The target was a bacterial protein of the isochorismatase family.

Target sequence: LEELLKAHQIEQLVITGMMTHICIDYGTRAAKELGYQPILIGDATATRDLNHNGKTVKAEDVQTAFLATLGIFASVQNTAEFLAKF

Starting minibinder sequence: WNLERVLKNFELILKTLLKKLKKIPKKKKKKKFKKSKKLVAFVIVEDGEGISIVILFSGIKYALIFNGPYDDESTDEVEEITREAIEEFLSN

In silico complex, binder last:
């Protein structure tokens, strides 16, 4: 993927998809480390309930926690905010 | 969270970025030099963690990425949304 991004002179990655706690988390951090500017569209991502040692964390709380931490690496926006620039 | 909302927002972003590219070629219509030519590429990327759909908007240096989906049905849906939007863009 990186070779393709470089070949097309991509600078900013608009990140959507699933799941926020796995692929989105990894992909966002990796993009930042490789020198891209990740833009994470929070309402275009989703996650699920997590269970650890019998304790369940609801998907909505998982989503909030991960979006909060990923703001360290990315510009976290919602769809309306991103589209307002165009 | 709701997969439908995720896909709706992804589609809206995709269509808006495609619309942005459409406005660029107007300035260069009369010449063979077409800066917008090959400005959009649709690529499916597979790795050990899953499949990503990547749309490259070279003229504005953005990549729109849909990470995941985790099953064949969701993958087909995202791919169809992407393919239809790009086909509509190219036909206009």
């Amino acid at each position: 993927l990186e070779e393709l991004l470089k070949a097309h002179q991509i600078e900013q990655l608009v990140i959507t998809g699933m799941m926020t706690h796995i692929c989105i988390d990894y992909g966002t951090r990796a993009a930042k480390e490789l020198g891209y500017q990740p833009i994470l569209i929070g309402d275009a991502t989703a996650t699920r309930d997590l269970n650890h040692n019998g304790k369940t964390v609801k998907a909505e709380d998982v989503q909030t926690a991960f979006l909060a931490t990923l703001g360290i690496f990315a510009s976290v926006q919602n769809t309306a905010e991103f589209l307002a620039k165009f | 969270w709701n997969l439908e909302r995720v896909l709706k927002n992804f589609e809206l972003i995709l269509k808006t970025l495609l619309k942005k590219l459409k406005k660029i070629p107007k300035k260069k219509k009369k010449k063979k030099f077409k800066k917008s030519k090959k400005l959009v590429a649709f690529v499916i990327v597979e790795d050990g963690e899953g499949i990503s759909i990547v749309i490259l908007f070279s003229g504005i240096k953005y990549a729109l990425i849909f990470n995941g989906p985790y099953d064949d049905e969701s993958t087909d849906e995202v791919e169809e949304i992407t393919r239809e939007a790009i086909e509509e863009f190219l036909s206009n």

All structures and effects described here were computed, and remain unverified by experiment.

Should the binder carry p.Thr16Ala, p.Lys61Arg and p.Ile65Leu, its affinity was predicted to hold steady. In the binder's first helix, Ala16 only grazed target Leu83, against which threonine had rested. On its third strand, Arg61 kept the salt bridge to target Glu11 and also reached Gln9, while Leu65 preserved the contact with target Leu13 and the backbone hydrogen bonds. The starting design was retained.

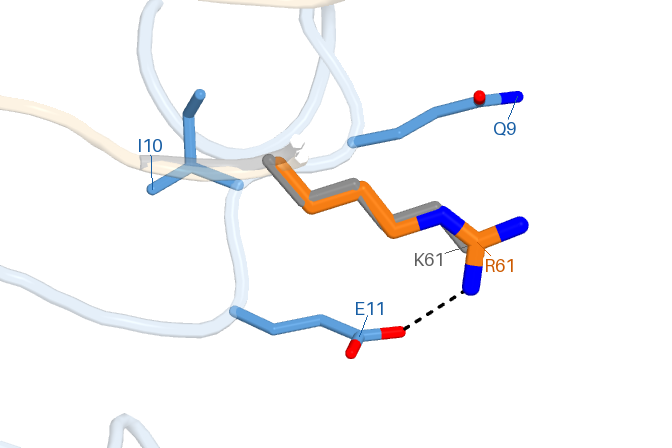
Binder substitution p.Lys61Arg beside target Gln9, Ile10 and Glu11, with the old side chain in gray, the new one in orange and target residues in blue. Each close-up shows one of several predicted models, with close polar atoms joined by dashes; some don't hold up in repeat predictions, and the text doesn't count them.

As a result of p.Lys20Glu, p.Ile65Leu and p.Pro69Tyr, predicted affinity was gained. Glu20 lay against target Phe86 as lysine had, and Leu65 again behaved like isoleucine. On the third strand, Pro69 had made no lasting contact, whereas Tyr69 met target Met18 and Met19. An aromatic ring suits methionine side chains and plausibly outweighed a few contacts lost elsewhere, although it was not tested alone. This mutant became the best design so far.

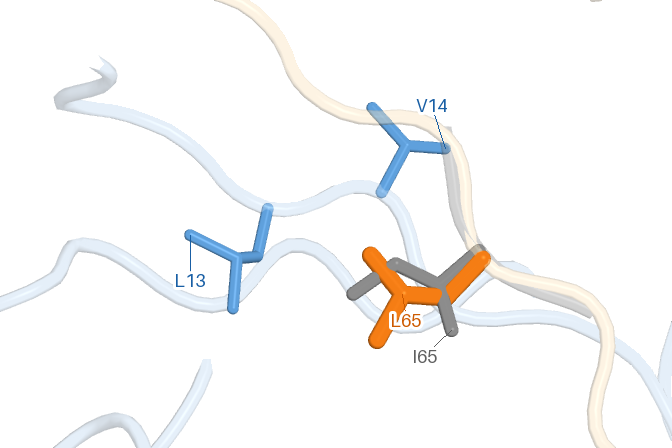
Binder substitution p.Ile65Leu beside target Leu13 and Val14.

For binding to the target, p.Leu7Lys with p.Ala41Gln was predicted to be beneficial. Neither residue at position 7 engaged the target. On the first strand, Ala41 had only brushed target His8, while the longer, polar Gln41 formed a hydrogen bond with it. That bond may have helped, but so may a more favorable helix surface at Lys7. Both substitutions were carried forward.

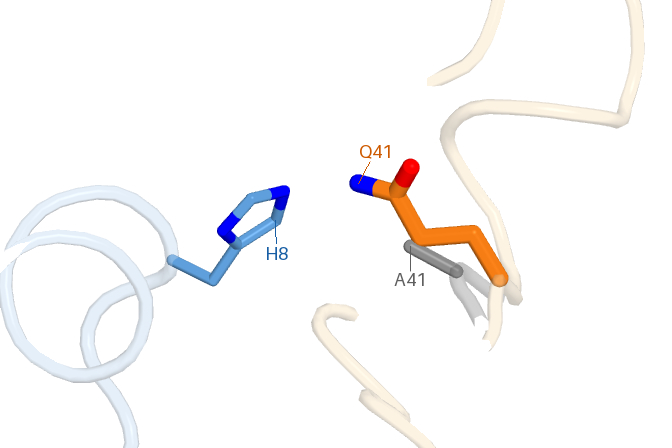
Binder substitution p.Ala41Gln beside target His8.

Should the binder carry p.Asp47Glu, p.Lys61Arg and p.Tyr62Ile, no real change in affinity was expected. Position 47 stayed clear of the target, and Arg61 again added target Gln9 to the existing contacts. Binder Tyr62 had hydrogen-bonded to target Gln12 and lain against Val14, Phe82 and Phe86, whereas Ile62 made only glancing contact. The ring thus appeared less important than its contacts suggested. The mutant was not kept.

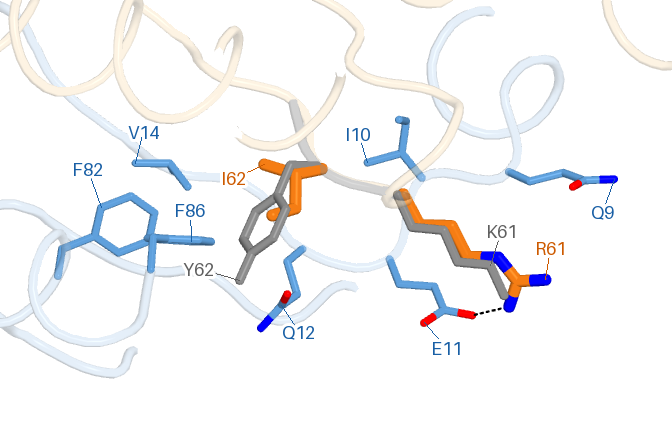
Binder substitutions p.Lys61Arg and p.Tyr62Ile among target Gln9, Ile10, Glu11, Gln12, Val14, Phe82 and Phe86.

As a result of p.Ala63Ile and p.Asp72Phe, modelled affinity was neither gained nor lost. Ile63 kept its backbone bonds to target Gln12 and Val14, but its side chain met Leu13 where alanine had met Ile10. In a binder loop, Phe72 only skimmed target Met18, as aspartate had. Several other contacts disappeared, including the bond from binder Gln41, so the added bulk seemed to rearrange the interface without improving it. Neither substitution was adopted.

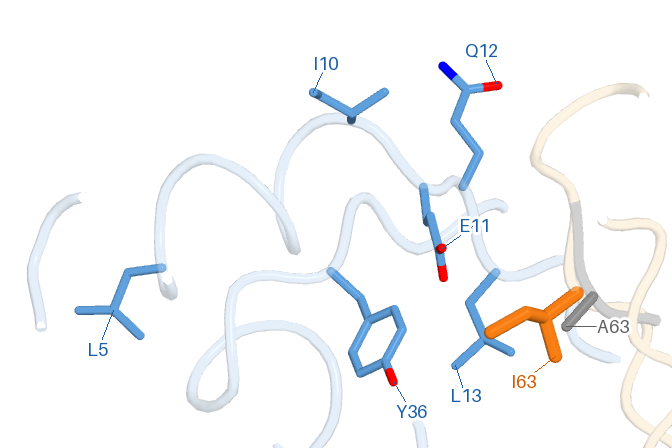
Binder substitution p.Ala63Ile among target Leu5, Ile10, Glu11, Gln12, Leu13 and Tyr36.

For binding to the target, p.Leu3Pro with p.Phe66Leu was computed to be harmful. Binder Phe66 had spanned target Thr16, Gly17 and Met18, but Leu66 reached only Thr16. A broad ring probably covers the exposed backbone at a glycine better than leucine can. Pro3 still touched target Met18, yet might have altered the start of the first helix, so the cause remained uncertain. The mutant was discarded.

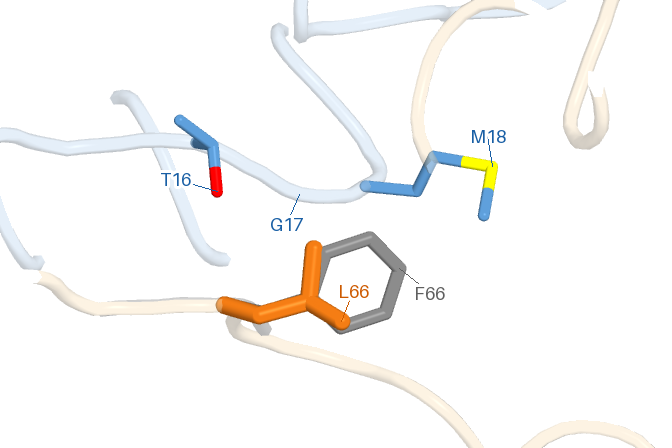
Binder substitution p.Phe66Leu beside target Thr16, Gly17 and Met18.

Should the binder carry p.Ser58Lys and p.Lys61Arg, its affinity was predicted to stay about level. Lys58, in a loop, lay against target His8 as serine had. Arg61 kept the salt bridge and hydrogen-bonded to target Gln9, while binder Gln41 lost its bond to His8. These polar exchanges apparently brought no net advantage, and the best design so far stood.

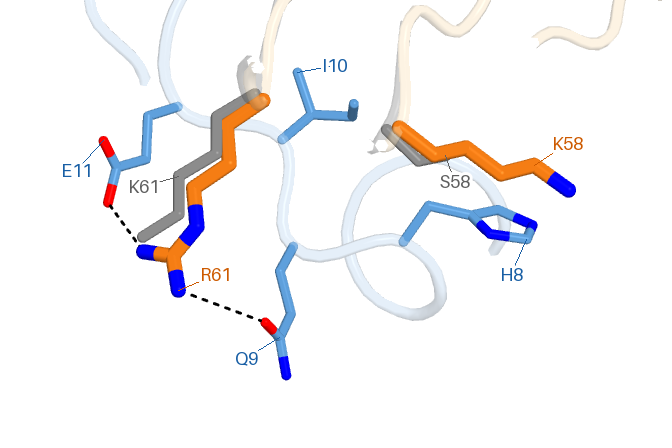
Binder substitutions p.Lys61Arg and p.Ser58Lys beside target His8, Gln9, Ile10 and Glu11.

As a result of p.Asn67Ile and p.Asp71Asn, predicted affinity was essentially unchanged. Like asparagine, Ile67 touched target Ile24 and paired with the backbone of Thr16 and Met18, bonds that do not require a particular side chain. Loop position 71 had no stable contact in either form. Neither substitution was kept.

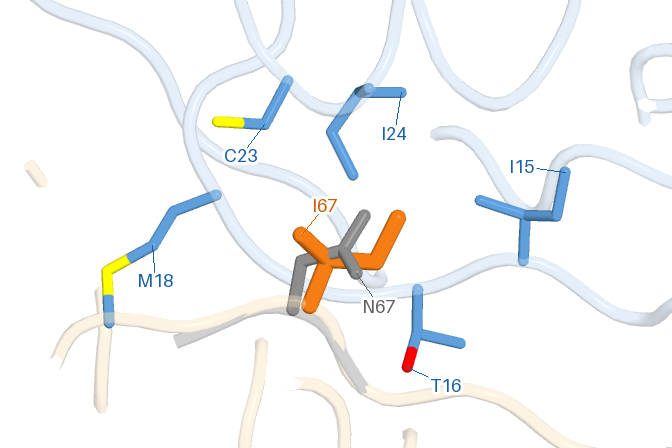
Binder substitution p.Asn67Ile among target Ile15, Thr16, Met18, Cys23 and Ile24.

For binding to the target, p.Ser58Lys with p.Tyr62Ile was predicted to be inconsequential. Lys58 maintained the contact with target His8. Ile62 again gave up tyrosine's hydrogen bond to target Gln12 and its close hydrophobic contacts, further evidence that these were dispensable. The mutant was set aside.

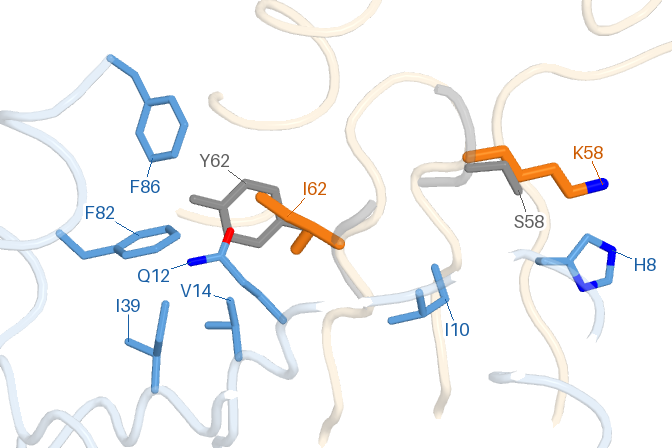
Binder substitutions p.Tyr62Ile and p.Ser58Lys among target His8, Ile10, Gln12, Val14, Ile39, Phe82 and Phe86.

Should the binder carry p.Trp1Met and p.Tyr62Ile, its affinity was expected to rise. At the binder's amino terminus, tryptophan had touched target Met18, Ala46 and Thr47; methionine kept these and added Met19, perhaps because a flexible chain fitted the loops better than a rigid ring. Ile62 once more made only light contact. Since it had accompanied no gain in earlier mutants, Met1 was the likelier contributor, although it was not isolated. Both substitutions entered the best design so far.

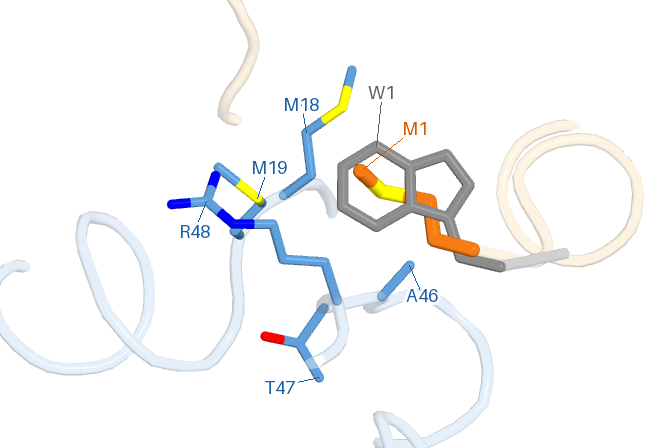
Binder substitution p.Trp1Met among target Met18, Met19, Ala46, Thr47 and Arg48.

As a result of p.Lys28Met, p.Asn67Ile and p.Gly68Val, computed affinity was lost. Position 28 remained off the interface, and Ile67 reproduced asparagine's contacts. Val68 grazed target Cys23 as well as the Met18 that glycine had skirted, while binder Met1 lost touch with target Met18, Met19 and Ala46. A branched side chain at position 68 may have crowded this corner, though an indirect effect of Met28 could not be excluded. The mutant was rejected.

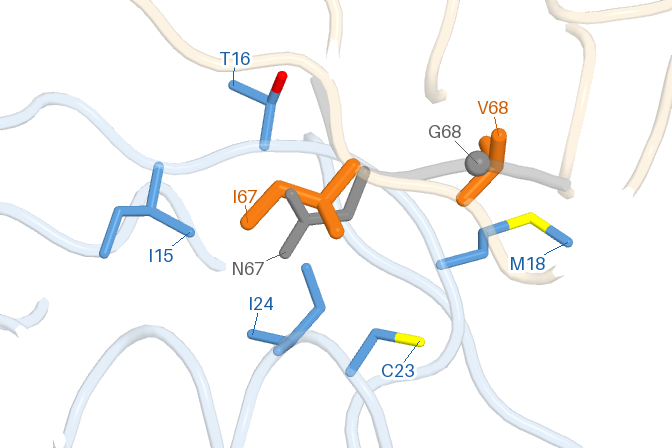
Binder substitutions p.Asn67Ile and p.Gly68Val among target Ile15, Thr16, Met18, Cys23 and Ile24.

For binding to the target, p.Val45Ile with p.Asn67Ile made little predicted difference. On the first strand, the longer Ile45 settled against target Leu1, which valine had scarcely reached, and Ile67 left the contacts as they were. Extra contact at the very end of the target chain seemed to be worth little, and neither substitution was retained.

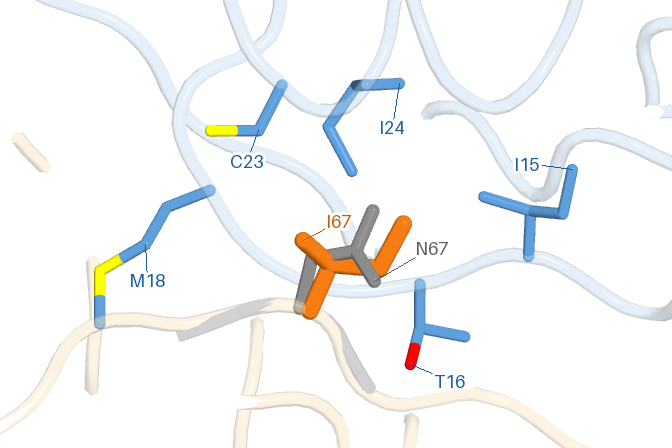
Binder substitution p.Asn67Ile among target Ile15, Thr16, Met18, Cys23 and Ile24.

Should the binder carry p.Lys61Arg, p.Asn67Ile and p.Val78Met, its affinity was predicted to fall. Arg61 matched lysine's contacts and Ile67 added target Cys23, but binder Met1 lost target Ala46 and binder Phe66 lost Met18. Position 78, in the second helix, had no lasting target contact before or after. Because the other substitutions had been tolerated previously, Met78 may have acted through the binder's own fold, which the contacts could not establish. The mutant was dropped.

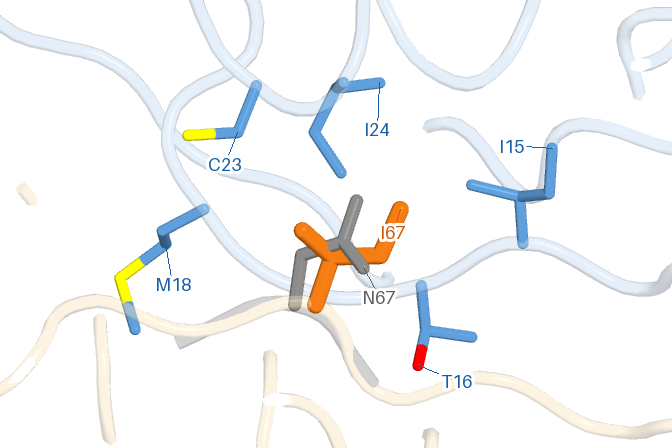
Binder substitution p.Asn67Ile with target Ile15, Thr16, Met18, Cys23 and Ile24.

As a result of p.Val45Ile and p.Lys61Arg, modelled affinity neither rose nor fell. Ile45 again made firmer contact with target Leu1. Arg61 duplicated lysine's interactions with target Gln9, Glu11 and Gln12, suggesting that either long, positive side chain served. The best design so far was unchanged.

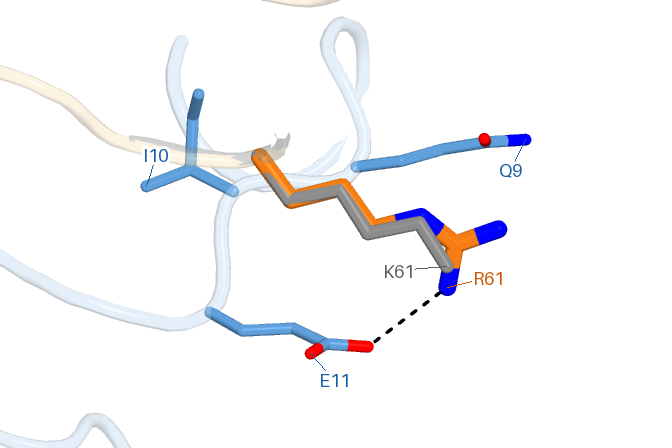
Binder substitution p.Lys61Arg beside target Gln9, Ile10 and Glu11.

For binding to the target, the combination of p.Met1Trp, p.Phe10Pro and p.Ile62Arg was predicted to be severely harmful. The binder shifted on the target. Trp1 left methionine's site for target Asp43 and Ala44, and binder Leu3 and Val6 lost their contacts with Met18, Ala44 and Thr45. Pro10 brushed target Met18, where phenylalanine had brushed Thr16. Arg62, unlike isoleucine, hydrogen-bonded to target Gln12. Tryptophan had been accommodated earlier, so the leading suspect was proline, which interrupts hydrogen bonding within a helix. None of the substitutions was kept.

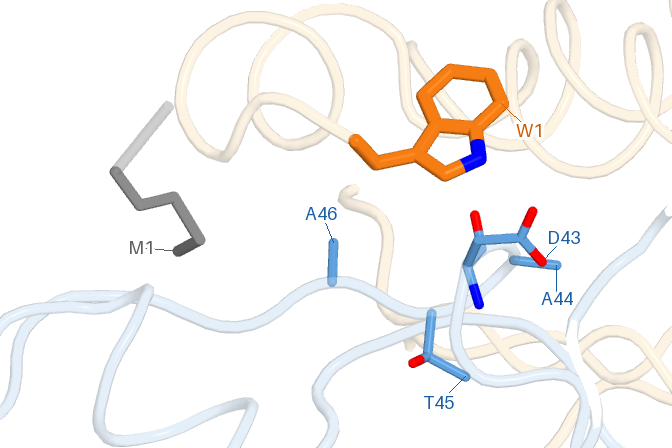
Binder substitution p.Met1Trp near target Asp43, Ala44, Thr45 and Ala46, with the old binder laid onto the new pose.

Should the binder carry p.Met1His, p.Val6Glu and p.Ile62Leu, its affinity was expected to hold steady. His1 lost all of methionine's stable contacts. However, Glu6 added target Ala46 to valine's Ala44 and Thr45, and Leu62 sat more closely than isoleucine against target Gln12 and Val14. These gains may have offset the loss, or Met1 may have mattered less than it had seemed. The mutant was not adopted.

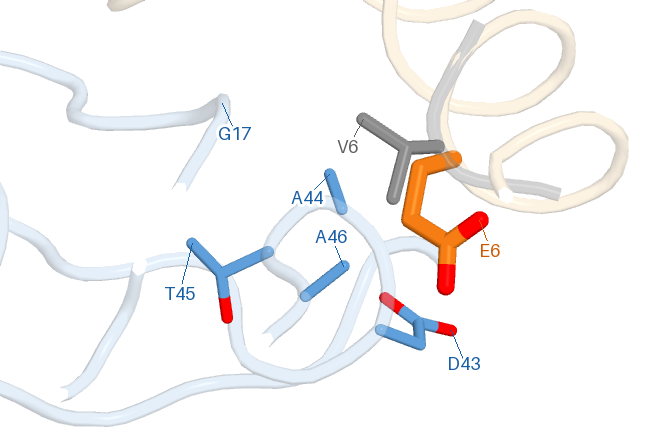
Binder substitution p.Val6Glu among target Gly17, Asp43, Ala44, Thr45 and Ala46.

As a result of p.Lys8Arg and p.Val45Ile, predicted affinity was neither gained nor lost. Helix position 8 kept its charge and stayed off the interface. Ile45 again met target Leu1 more fully than valine, and binder Phe66 regained target Thr16, without evident benefit. Neither substitution was carried forward.

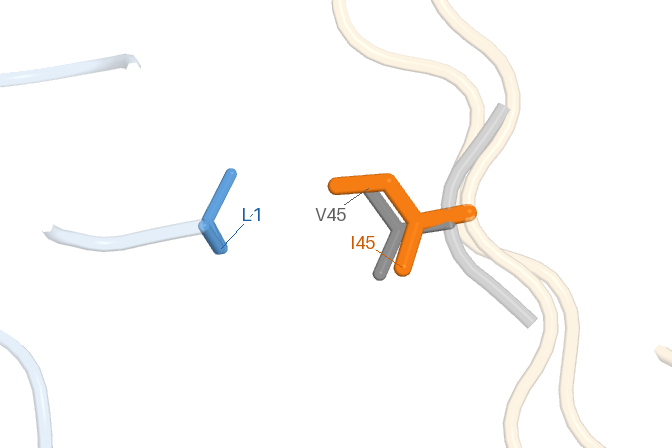
Binder substitution p.Val45Ile beside target Leu1.

The best design overall was therefore the tenth mutant, which had accumulated p.Trp1Met, p.Leu7Lys, p.Lys20Glu, p.Ala41Gln, p.Tyr62Ile, p.Ile65Leu and p.Pro69Tyr. It was predicted to bind far better than the starting design, with a confidently modelled interface.

Final sequence: MNLERVKKNFELILKTLLKELKKIPKKKKKKKFKKSKKLVQFVIVEDGEGISIVILFSGIKIALLFNGYYDDESTDEVEEITREAIEEFLSN

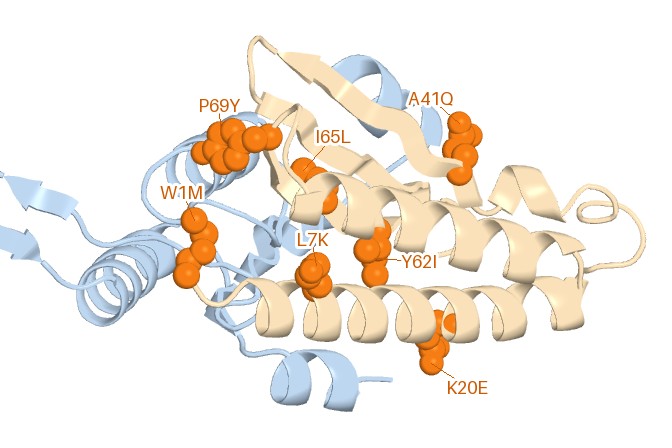
The whole final complex, with the target in pale blue, the binder in pale orange and side chains that differ from the start as orange spheres.

The predictions favored a binder whose third strand, from position 61 to 67, paired with the target backbone between Glu11 and Met18. Along it, they were consistent with lysine or arginine at 61 facing target Glu11, and hydrophobic residues at 63 to 65 against Ile10, Val14 and Leu13; positions 62 and 67 tolerated varied side chains. The binder's first helix supplied the other main surface, with Asn9 bonded to the backbone of target Asp43, and Ile13 and Leu17 covering the hydrophobic patch of Ile41, Phe82 and Phe86.

Around target Met18 and Met19, the favored designs carried aromatic rings at binder positions 66 and 69 and a flexible methionine at 1, although the last was not indispensable. Glutamine at 41 accompanied a predicted gain, but its bond to target His8 did not persist in the final model. Extra bulk at 45 or 63 brought no evident advantage. The predictions argued against proline in the first helix, leucine at 66, valine at 68 and methionine at 78, with the caveat that each had been tested only alongside other substitutions.